# Nanobody mutations at the surface of a Notoacmeibacter DUF3558 protein

The target is a DUF3558 domain-containing protein from Notoacmeibacter.

Target sequence: MQSVLVRAIGRRPGKGTLVAAIFLVAAACPSEAAESRYQTIDTATDCELLSEQLEGGSSSFLCDGPAETPFIEDHGDLRTSVAYGIDETQGERNWESFTPFNFPRPTIEWRFRDGSSEPFATIRRWSVETGSEDGARDWSILVVSRIGETPQTACTVGYIDARRIENANVMARIIADAIAEDFHCRDYPPIYRPDDRQLRAIVSR

Starting nanobody binder, numbered sequentially along the chain: EVQLVESGGGLVQAGESLRLSCAASGSTSNIYMMGWYRQPPGKQREGVAAISRFNSTSYAESVKGRFAISKANAKNTVYLQMNSLRPEDTAVYYCKVWLSPPSYWGQGTQVTVSS

Predicted complex (target, then binder):
């Protein structure tokens, strides 16, 4: 048992003083900067049709993202589900969409860490139908997605209601950069902003 | 802006057919979906059928097998073929077109099915 004791009172100050080298471990908050690259697609003309079911009108498309990152769009019953990092050789995708009729808008924001040639997440706006009134009352939802290695590791990590959240694109980037790479698709619930019943009720996953 | 012109409504006997048309004009290159809703007397507006630019379709259960939706892309026109009409199909039928955003509604066309 060794204890470091305060030296006895009466020691001569000044002479024989040990110079303690204080190693300041700066609490560095290295935040790896990230950047966006934007892709605008028309799925019908820019992607490869993988399958089409004539009765019922379902279809699947294989699309190419930056850095040869594949993604699949599955369409059925006027709803869309998208899986990033997944190609046609890897089997059935999980269905992640919205209960009302919906479609993704054509521009995809791909997130890259500085110095990386491969994207780690996507942000894409969805239009989701709200009902029968005239005008632009449809939901505008930013969907933050993880880029997966298998169908089970490709999933949505966040939903932001852009009609109610100011600076929703900034919030989407914060969520993507903070959680997408380490997100456990089967174990973690997605983030909702705002976190309320209205937004949760329209998500179908 | 998009303008919608609906046509094809009218009065028919039960068991007969009608074909509704909805022609879209204006800034139509960004139309994602087109469809039909109806409002029966004294009831809320309900979806009938819709078709997307990817040929995905949806039908209300009450019309499956009797109604068929189709489109003519060159004319930006959506059609609703209504066969084996029943008195409960009586409603004002509205065309709806979805852009990203907004959505547009037609003025409605009356369909009346007498027994």
């Amino acid at each position: 048992m060794q204890s470091v004791l305060v030296r006895a009172i009466g020691r001569r100050p000044g002479k024989g003083t040990l110079v303690a080298a204080i190693f300041l471990v700066a609490a560095a908050c290295p935040s790896e900067a990230a950047e966006s690259r934007y892709q605008t697609i028309d799925t019908a003309t820019d992607c490869e049709l993988l399958s089409e079911q004539l009765e019922g009108g379902s279809s699947s498309f294989l699309c190419d993202g930056p850095a040869e990152t594949p993604f699949i769009e599955d369409h059925g019953d006027l709803r869309t589900s998208v899986a990033y990092g997944i190609d046609e050789t890897q089997g059935e995708r999980n269905w992640e969409s919205f209960t009302p009729f919906n479609f993704p808008r054509p521009t995809i924001e791909w997130r890259f860490r500085d110095g990386s040639s491969e994207p780690f997440a996507t942000i894409r706006r969805w239009s989701v139908e709200t009902g029968s009134e005239d005008g632009a009352r449809d939901w505008s939802i930013l969907v933050v997605s993880r880029i997966g290695e298998t169908p089970q590791t490709a999933c949505t990590v966040g939903y932001i209601d852009a009609r109610r959240i100011e600076n929703a694109n900034v919030m989407a980037r914060i969520i993507a950069d903070a959680i997408a790479e380490d997100f456990h698709c089967r174990d973690y619930p997605p983030i909702y902003r705002p976190d309320d019943r209205q937004l949760r009720a329209i998500v179908s996953r | 802006e998009v303008q919608l012109v609906e046509s094809g409504g009218g009065l028919v006997q039960a068991g007969e057919s009608l074909r509704l048309s909805c022609a879209a004009s204006g800034s139509t290159s960004n139309i994602y979906m087109m469809g039909w809703y109806r409002q029966p007397p004294g009831k809320q507006r309900e979806g009938v059928a819709a078709i997307s630019r990817f040929n995905s379709t949806s039908y209300a259960e009450s019309v499956k097998g009797r109604f068929a939706i189709s489109k003519a892309n060159a004319k930006n026109t959506v059609y609703l073929q209504m066969n084996s009409l029943r008195p409960e199909d009586t409603a004002v039928y509205y065309c709806k077109v979805w852009l990203s955003p907004p959505s547009y509604w037609g003025q409605g066309t009356q369909v009346t099915v007498s027994s």

All structures and binding outcomes here are computed predictions, and none has been checked by experiment.

## CDR2 and its partners in CDR3

Trial 1 makes F54L and T57I in CDR2, and the variant is predicted to bind plainly more avidly than the starting design. Binder Leu54 fills the same site as Phe54, against the target's Thr43, Ala44, Phe61 and His75, so an aromatic ring appears unnecessary there. Binder Thr57 only grazes the target, whereas Ile57 makes a backbone-to-backbone hydrogen bond with target Gly57. The branched isoleucine may help position the main chain, but the credit cannot be divided between the mutations. Both are carried forward in the new parent, the best design so far.

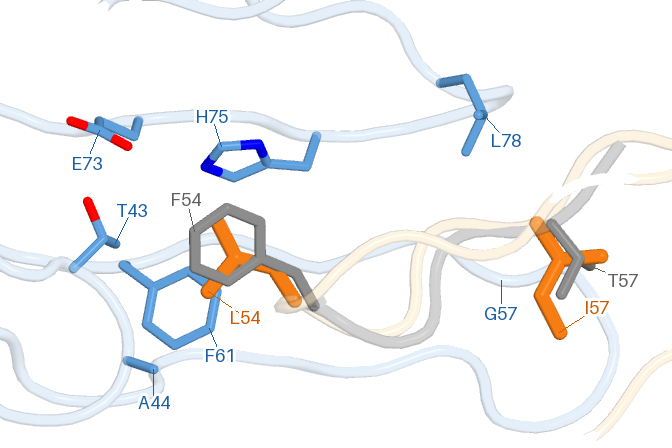
F54L and T57I near target Thr43, Ala44, Gly57, Phe61 and His75, with old side chains in gray, new ones in orange and target residues in blue. Each close-up shows one of several predicted models, with close polar atoms joined by dashes; some don't hold up in repeat predictions, and the text doesn't count them.

Trial 2 combines L54G with S100L in CDR3, and the computed verdict is greatly reduced binding. The variant has no reliable pose from which to read contacts. Glycine removes the side chain that lies against target Phe61 and His75, a plausible cost. Binder Ser100 only brushes target Phe103, Arg105 and Ser127, and the effect of leucine there is unknown.

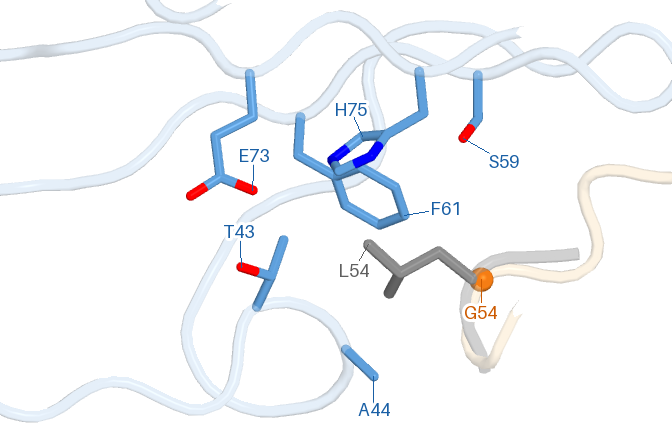
L54G near target Thr43, Ala44, Phe61 and His75, with the variant laid onto the parent's pose.

Trial 3 makes S58R in CDR2 and K96T in CDR3, and predicted binding is far worse than the parent's. In the parent, binder Ser58 hydrogen-bonds to target Asp77 and nestles against Leu78 and Phe101, while binder Lys96 forms a salt bridge with target Glu129. The variant cannot be placed with confidence. Arginine may be too large for the serine's site, and threonine cannot supply the lysine's charge, so either could be responsible.

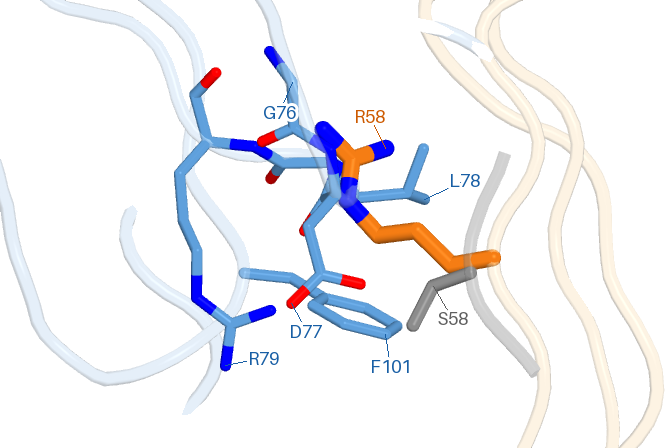
S58R near target Asp77, Leu78 and Phe101, with the variant laid onto the parent's pose.

With S52G and L54E in trial 4, the binder is expected to engage the target much less strongly than the parent does. Binder Ser52 lightly touches target Leu78, and Gly52 has no lasting contact. Glu54 keeps only target Ala44 from the leucine's site and brings a negative charge close to target Asp42, whose salt bridge with binder Arg53 disappears. Repulsion and lost packing are likely causes, though the glycine may also loosen the loop.

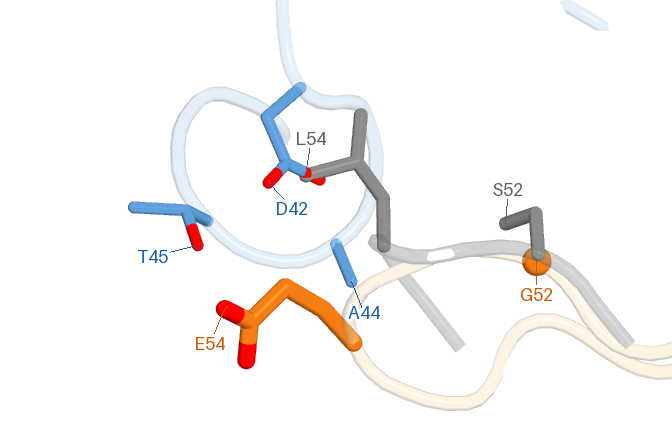
L54E and S52G with target Asp42, Ala44 and Thr45, the parent laid onto the new pose.

## The CDR3 loop

Trial 5 assesses P101D alone, and its modelled binding is on par with the parent's. Binder Pro101 skims target Arg105, whereas Asp101 forms a salt bridge with target Arg137. Elsewhere, binder Arg45 pairs with target Asp134, but binder Trp98 loses packing against target Phe101, Asn102 and Ser127. The gains and losses may cancel, and the mutation is not adopted here.

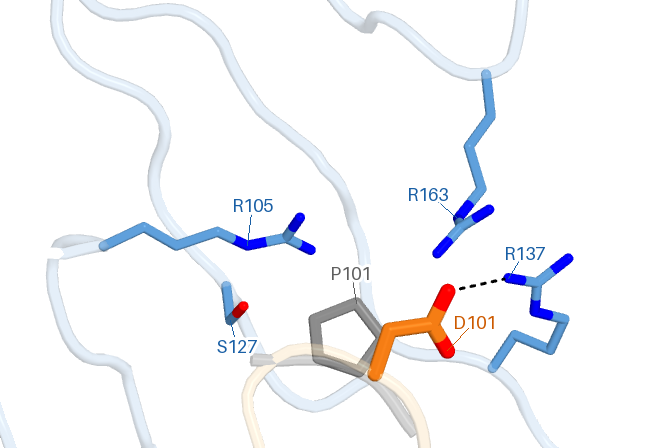
P101D with target Arg105, Ser127, Arg137 and Arg163.

In trial 6, predicted affinity after L99K stands level with the parent's. Binder Leu99 has only a glancing contact with target Phe103, and Lys99 has no stable partner. A side chain so little involved can probably take a charge at small cost. The parent is retained.

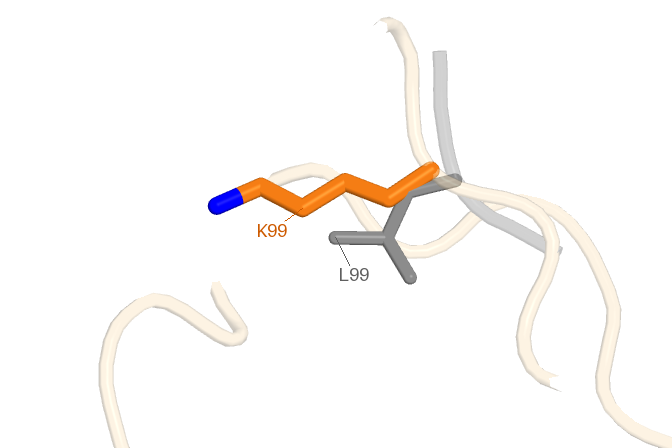
L99K, with no target residue close enough to be drawn.

## The CDR2 strand and the CDR3 flanks

Trial 7 pairs I57L with S103G in CDR3, and the variant is predicted to bind plainly less avidly than the parent. Binder Leu57 keeps the backbone hydrogen bond with target Gly57 and adds packing against it. Binder Ser103 grazes target Gly135 and Asp138, and Gly103 still grazes Asp138. These small differences do not explain the decline.

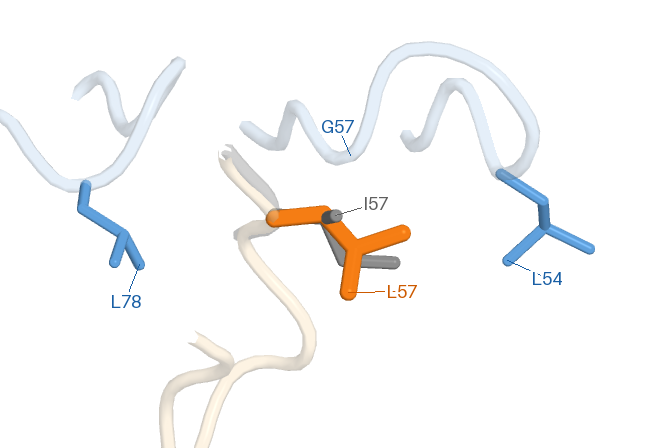
I57L near target Leu54, Gly57 and Leu78.

Trial 8 makes S56N in CDR2, and the computed verdict is plainly improved binding. Binder Ser56 hydrogen-bonds to the backbone of target Gly57, Asp77 and Leu78, and rests against Leu78. Asn56 trades these contacts for a hydrogen bond to target Ser59, which its longer amide side chain may reach with favorable geometry. Binder Met33 gains packing on target Phe103, and binder Arg45 bridges to target Asp134, but both also occur in trials 5 and 6 without benefit. The gain belongs to this single mutation, even if its mechanism is uncertain, and Asn56 joins the parent.

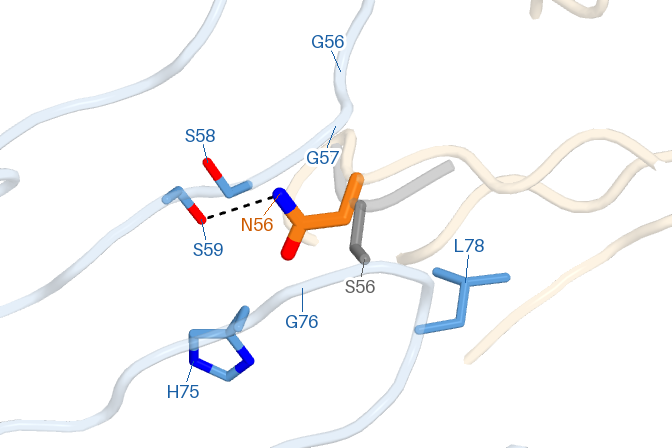
S56N among target Gly57, Ser59, His75 and Leu78.

## Around target Phe103 and Leu78

Trial 9 introduces Y32W in CDR1 and L99Y, and expected binding is on par with the parent's. Binder Trp32 lies against target Phe103 just as Tyr32 does, while Tyr99 finds no persistent contact. Binder Met33 loses its contact with Phe103. The extra aromatic surface seems to add little, and neither mutation is kept.

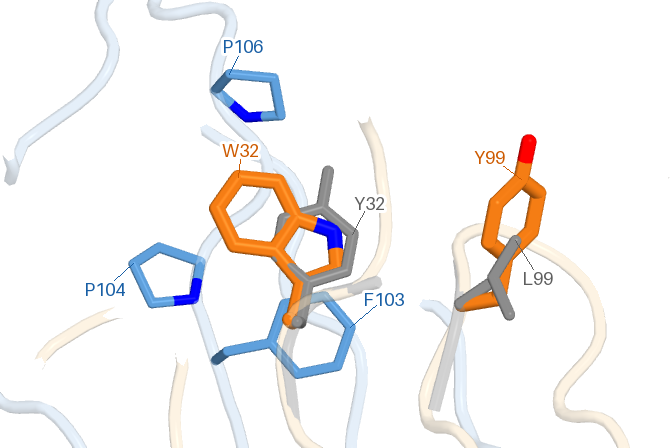
Y32W and L99Y with target Phe103, Pro104 and Pro106.

With S52W and L54I in trial 10, the binder is predicted to engage the target far less strongly than the parent does. No dependable pose emerges. Tryptophan may not fit where the small binder Ser52 just reaches target Leu78. Isoleucine is as hydrophobic as leucine but branches closer to the backbone, which could alter the fit against target Phe61 and His75. The trial does not separate these possibilities.

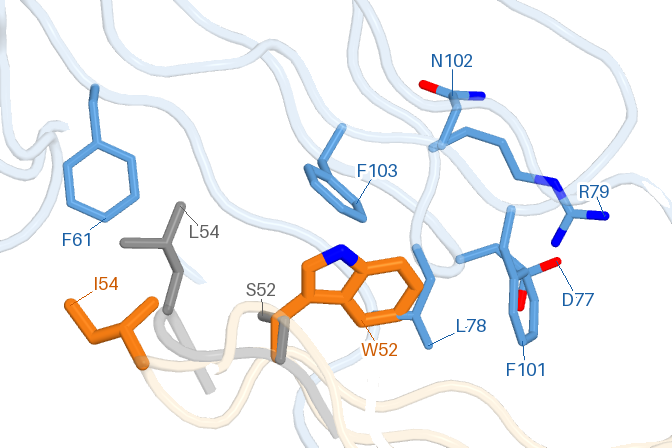
L54I and S52W near target Phe61, Asp77, Leu78, Phe101 and Phe103, with the variant laid onto the parent's pose.

## The CDR2 loop and the basic patch facing CDR3

Trial 11 assesses L54F with S58K, and modelled binding is much weaker than the parent's. Binder Phe54 contacts the same target residues as the leucine. Lys58 still lies against target Asp77, Leu78 and Phe101, and turns the serine's hydrogen bond with Asp77 into a salt bridge. The contacts look favorable and do not account for the loss. Burying a long, charged side chain may be costly, but reversing a mutation from trial 1 could also contribute.

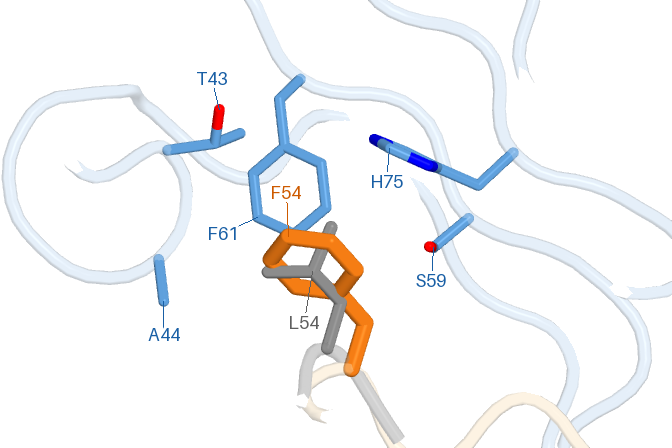
L54F against target Thr43, Ala44, Phe61 and His75.

In trial 12, predicted affinity after S52K and S103E falls far below the parent's. Both binder serines touch the target only lightly, at Leu78 and Asp138 respectively, and the variant has no trustworthy pose. Lysine would put a charge beside a hydrophobic residue, and glutamate could be repelled by the aspartate. Light contact evidently does not guarantee that a position accepts any side chain.

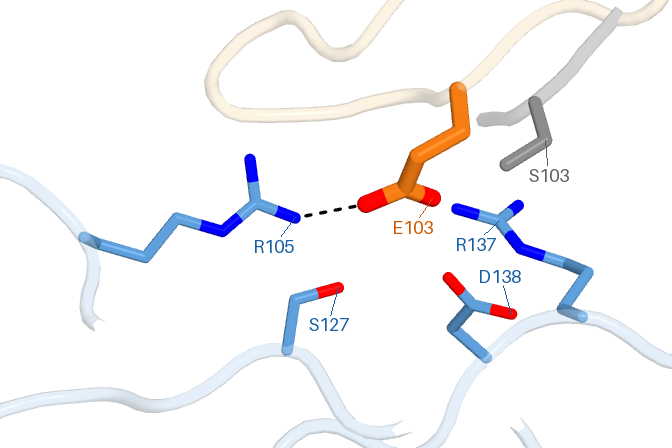
S103E with target Arg105, Ser127, Arg137 and Asp138.

Trial 13 makes S100Y and P101D, and the variant is predicted to bind plainly more avidly than the parent. In this parent, binder Ser100 contacts target Phe103 and Arg105 and hydrogen-bonds to Arg105 and Ser127. Tyr100 extends the packing to target Pro106 and makes backbone hydrogen bonds to Arg105 and Ser127. Binder Asp101 replaces the proline's faint contact with packing and a salt bridge to Arg105, and binder Met33 gains target Phe101. Since P101D alone is neutral in trial 5, the tyrosine is the likelier source, although it is not tested alone. Both mutations enter the parent.

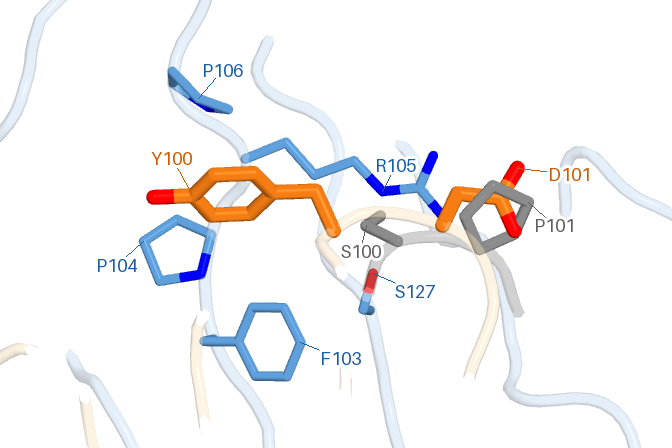
S100Y and P101D beside target Phe103, Arg105, Pro106 and Ser127.

## The sites at target Asp77 and Arg105

Trial 14 combines I51D and S58P in CDR2, and the computed verdict is sharply reduced binding. Binder Ile51 barely reaches target Leu78, and neither Asp51 nor Pro58 holds a contact. The pose shifts, breaking the hydrogen bond from binder Asn56 to target Ser59 and the salt bridge from binder Arg45 to target Asp134. Proline lacks the hydroxyl that serves target Asp77 and may distort the strand. Position 51 usually faces the nanobody's core, where aspartate could also be disruptive.

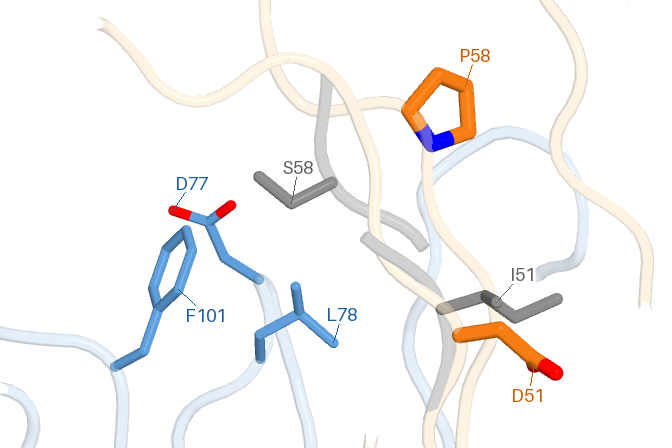
S58P and I51D with target Asp77, Leu78 and Phe101.

Trial 15 makes L54S and S58F, and expected binding is far worse than the parent's. The binder adopts a different pose. Its Ser54 touches target Asp42 instead of filling the leucine's site, and its Phe58 leaves target Asp77 for His75 and Phe103. Shrinking a hydrophobic anchor while enlarging a small polar residue probably spoils the original fit of CDR2.

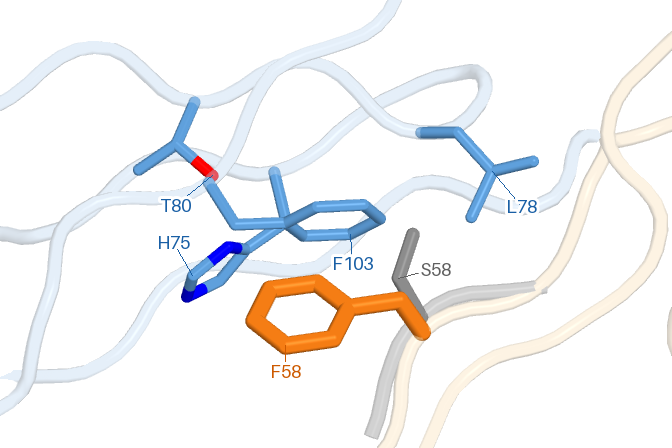
S58F near target His75, Leu78, Thr80 and Phe103, with the parent laid onto the new pose.

With D101Y in trial 16, the binder is predicted to engage the target about as strongly as the parent does. Binder Tyr101 still rests on target Arg105, but the salt bridge is gone, as is the backbone hydrogen bond between binder Tyr100 and Arg105. The negative charge thus seems dispensable, which supports Tyr100 as the main contributor in trial 13. Asp101 stays.

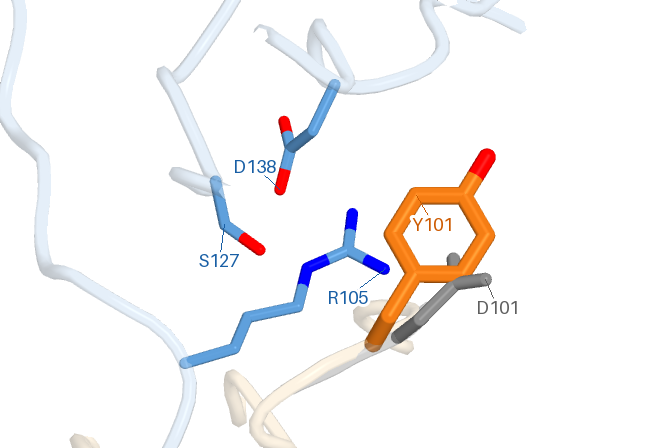
D101Y with target Arg105, Ser127 and Asp138.

## What the target asks of a binder

The best design is the trial 13 variant, which carries F54L, S56N, T57I, S100Y and P101D. Its interface is confidently modelled, and its predicted binding is far better than that of the starting design.

Final sequence: EVQLVESGGGLVQAGESLRLSCAASGSTSNIYMMGWYRQPPGKQREGVAAISRLNNISYAESVKGRFAISKANAKNTVYLQMNSLRPEDTAVYYCKVWLYDPSYWGQGTQVTVSS

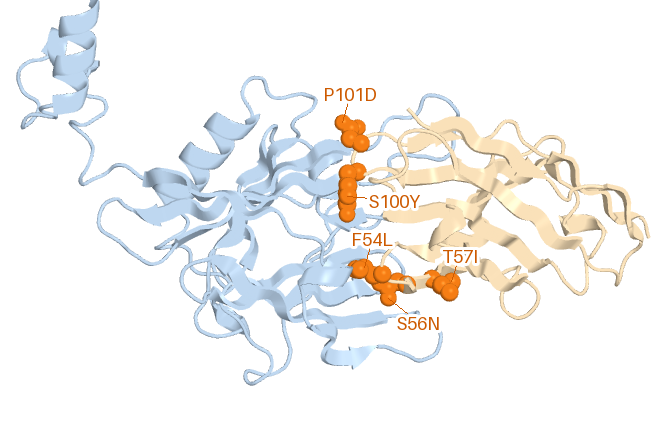
The whole final complex, with the target in pale blue, the binder in pale orange and side chains that differ from the start as orange spheres.

In CDR2, the predictions favor a hydrophobic residue at binder position 54, with leucine the best supported, against target Thr43, Ala44, Phe61 and His75. They favor Asn56 for its bond to target Ser59, and a small hydroxyl-bearing Ser58 at target Asp77, Leu78 and Phe101. Binder Ile57 pairs through its backbone with the target's glycine-rich loop, at Gly56 in the final model, while binder Arg53 meets target Asp42.

Target Phe103 draws aromatic and hydrophobic partners in binder Tyr32, Met33, Trp98 and Tyr100, the last also covering target Arg105 and Pro106. The target's acidic loop is met by positive and polar groups, with binder Lys96 and Tyr37 at Glu129, Arg45 at Asp134 and Ser103 at Asp138. Most of these residues are never varied alone, so their value is inferred from contacts. Binder positions 99 and 101 appear tolerant.

The predictions disfavor variants that replace binder Ser52, Ser58 or Ser103, or put a tiny, polar or acidic residue at position 54. All of these come from paired mutations, so individual blame is uncertain. A new salt bridge is not enough by itself to raise predicted affinity, and the favored designs preserve the close fit of CDR2 while extending the packing of CDR3.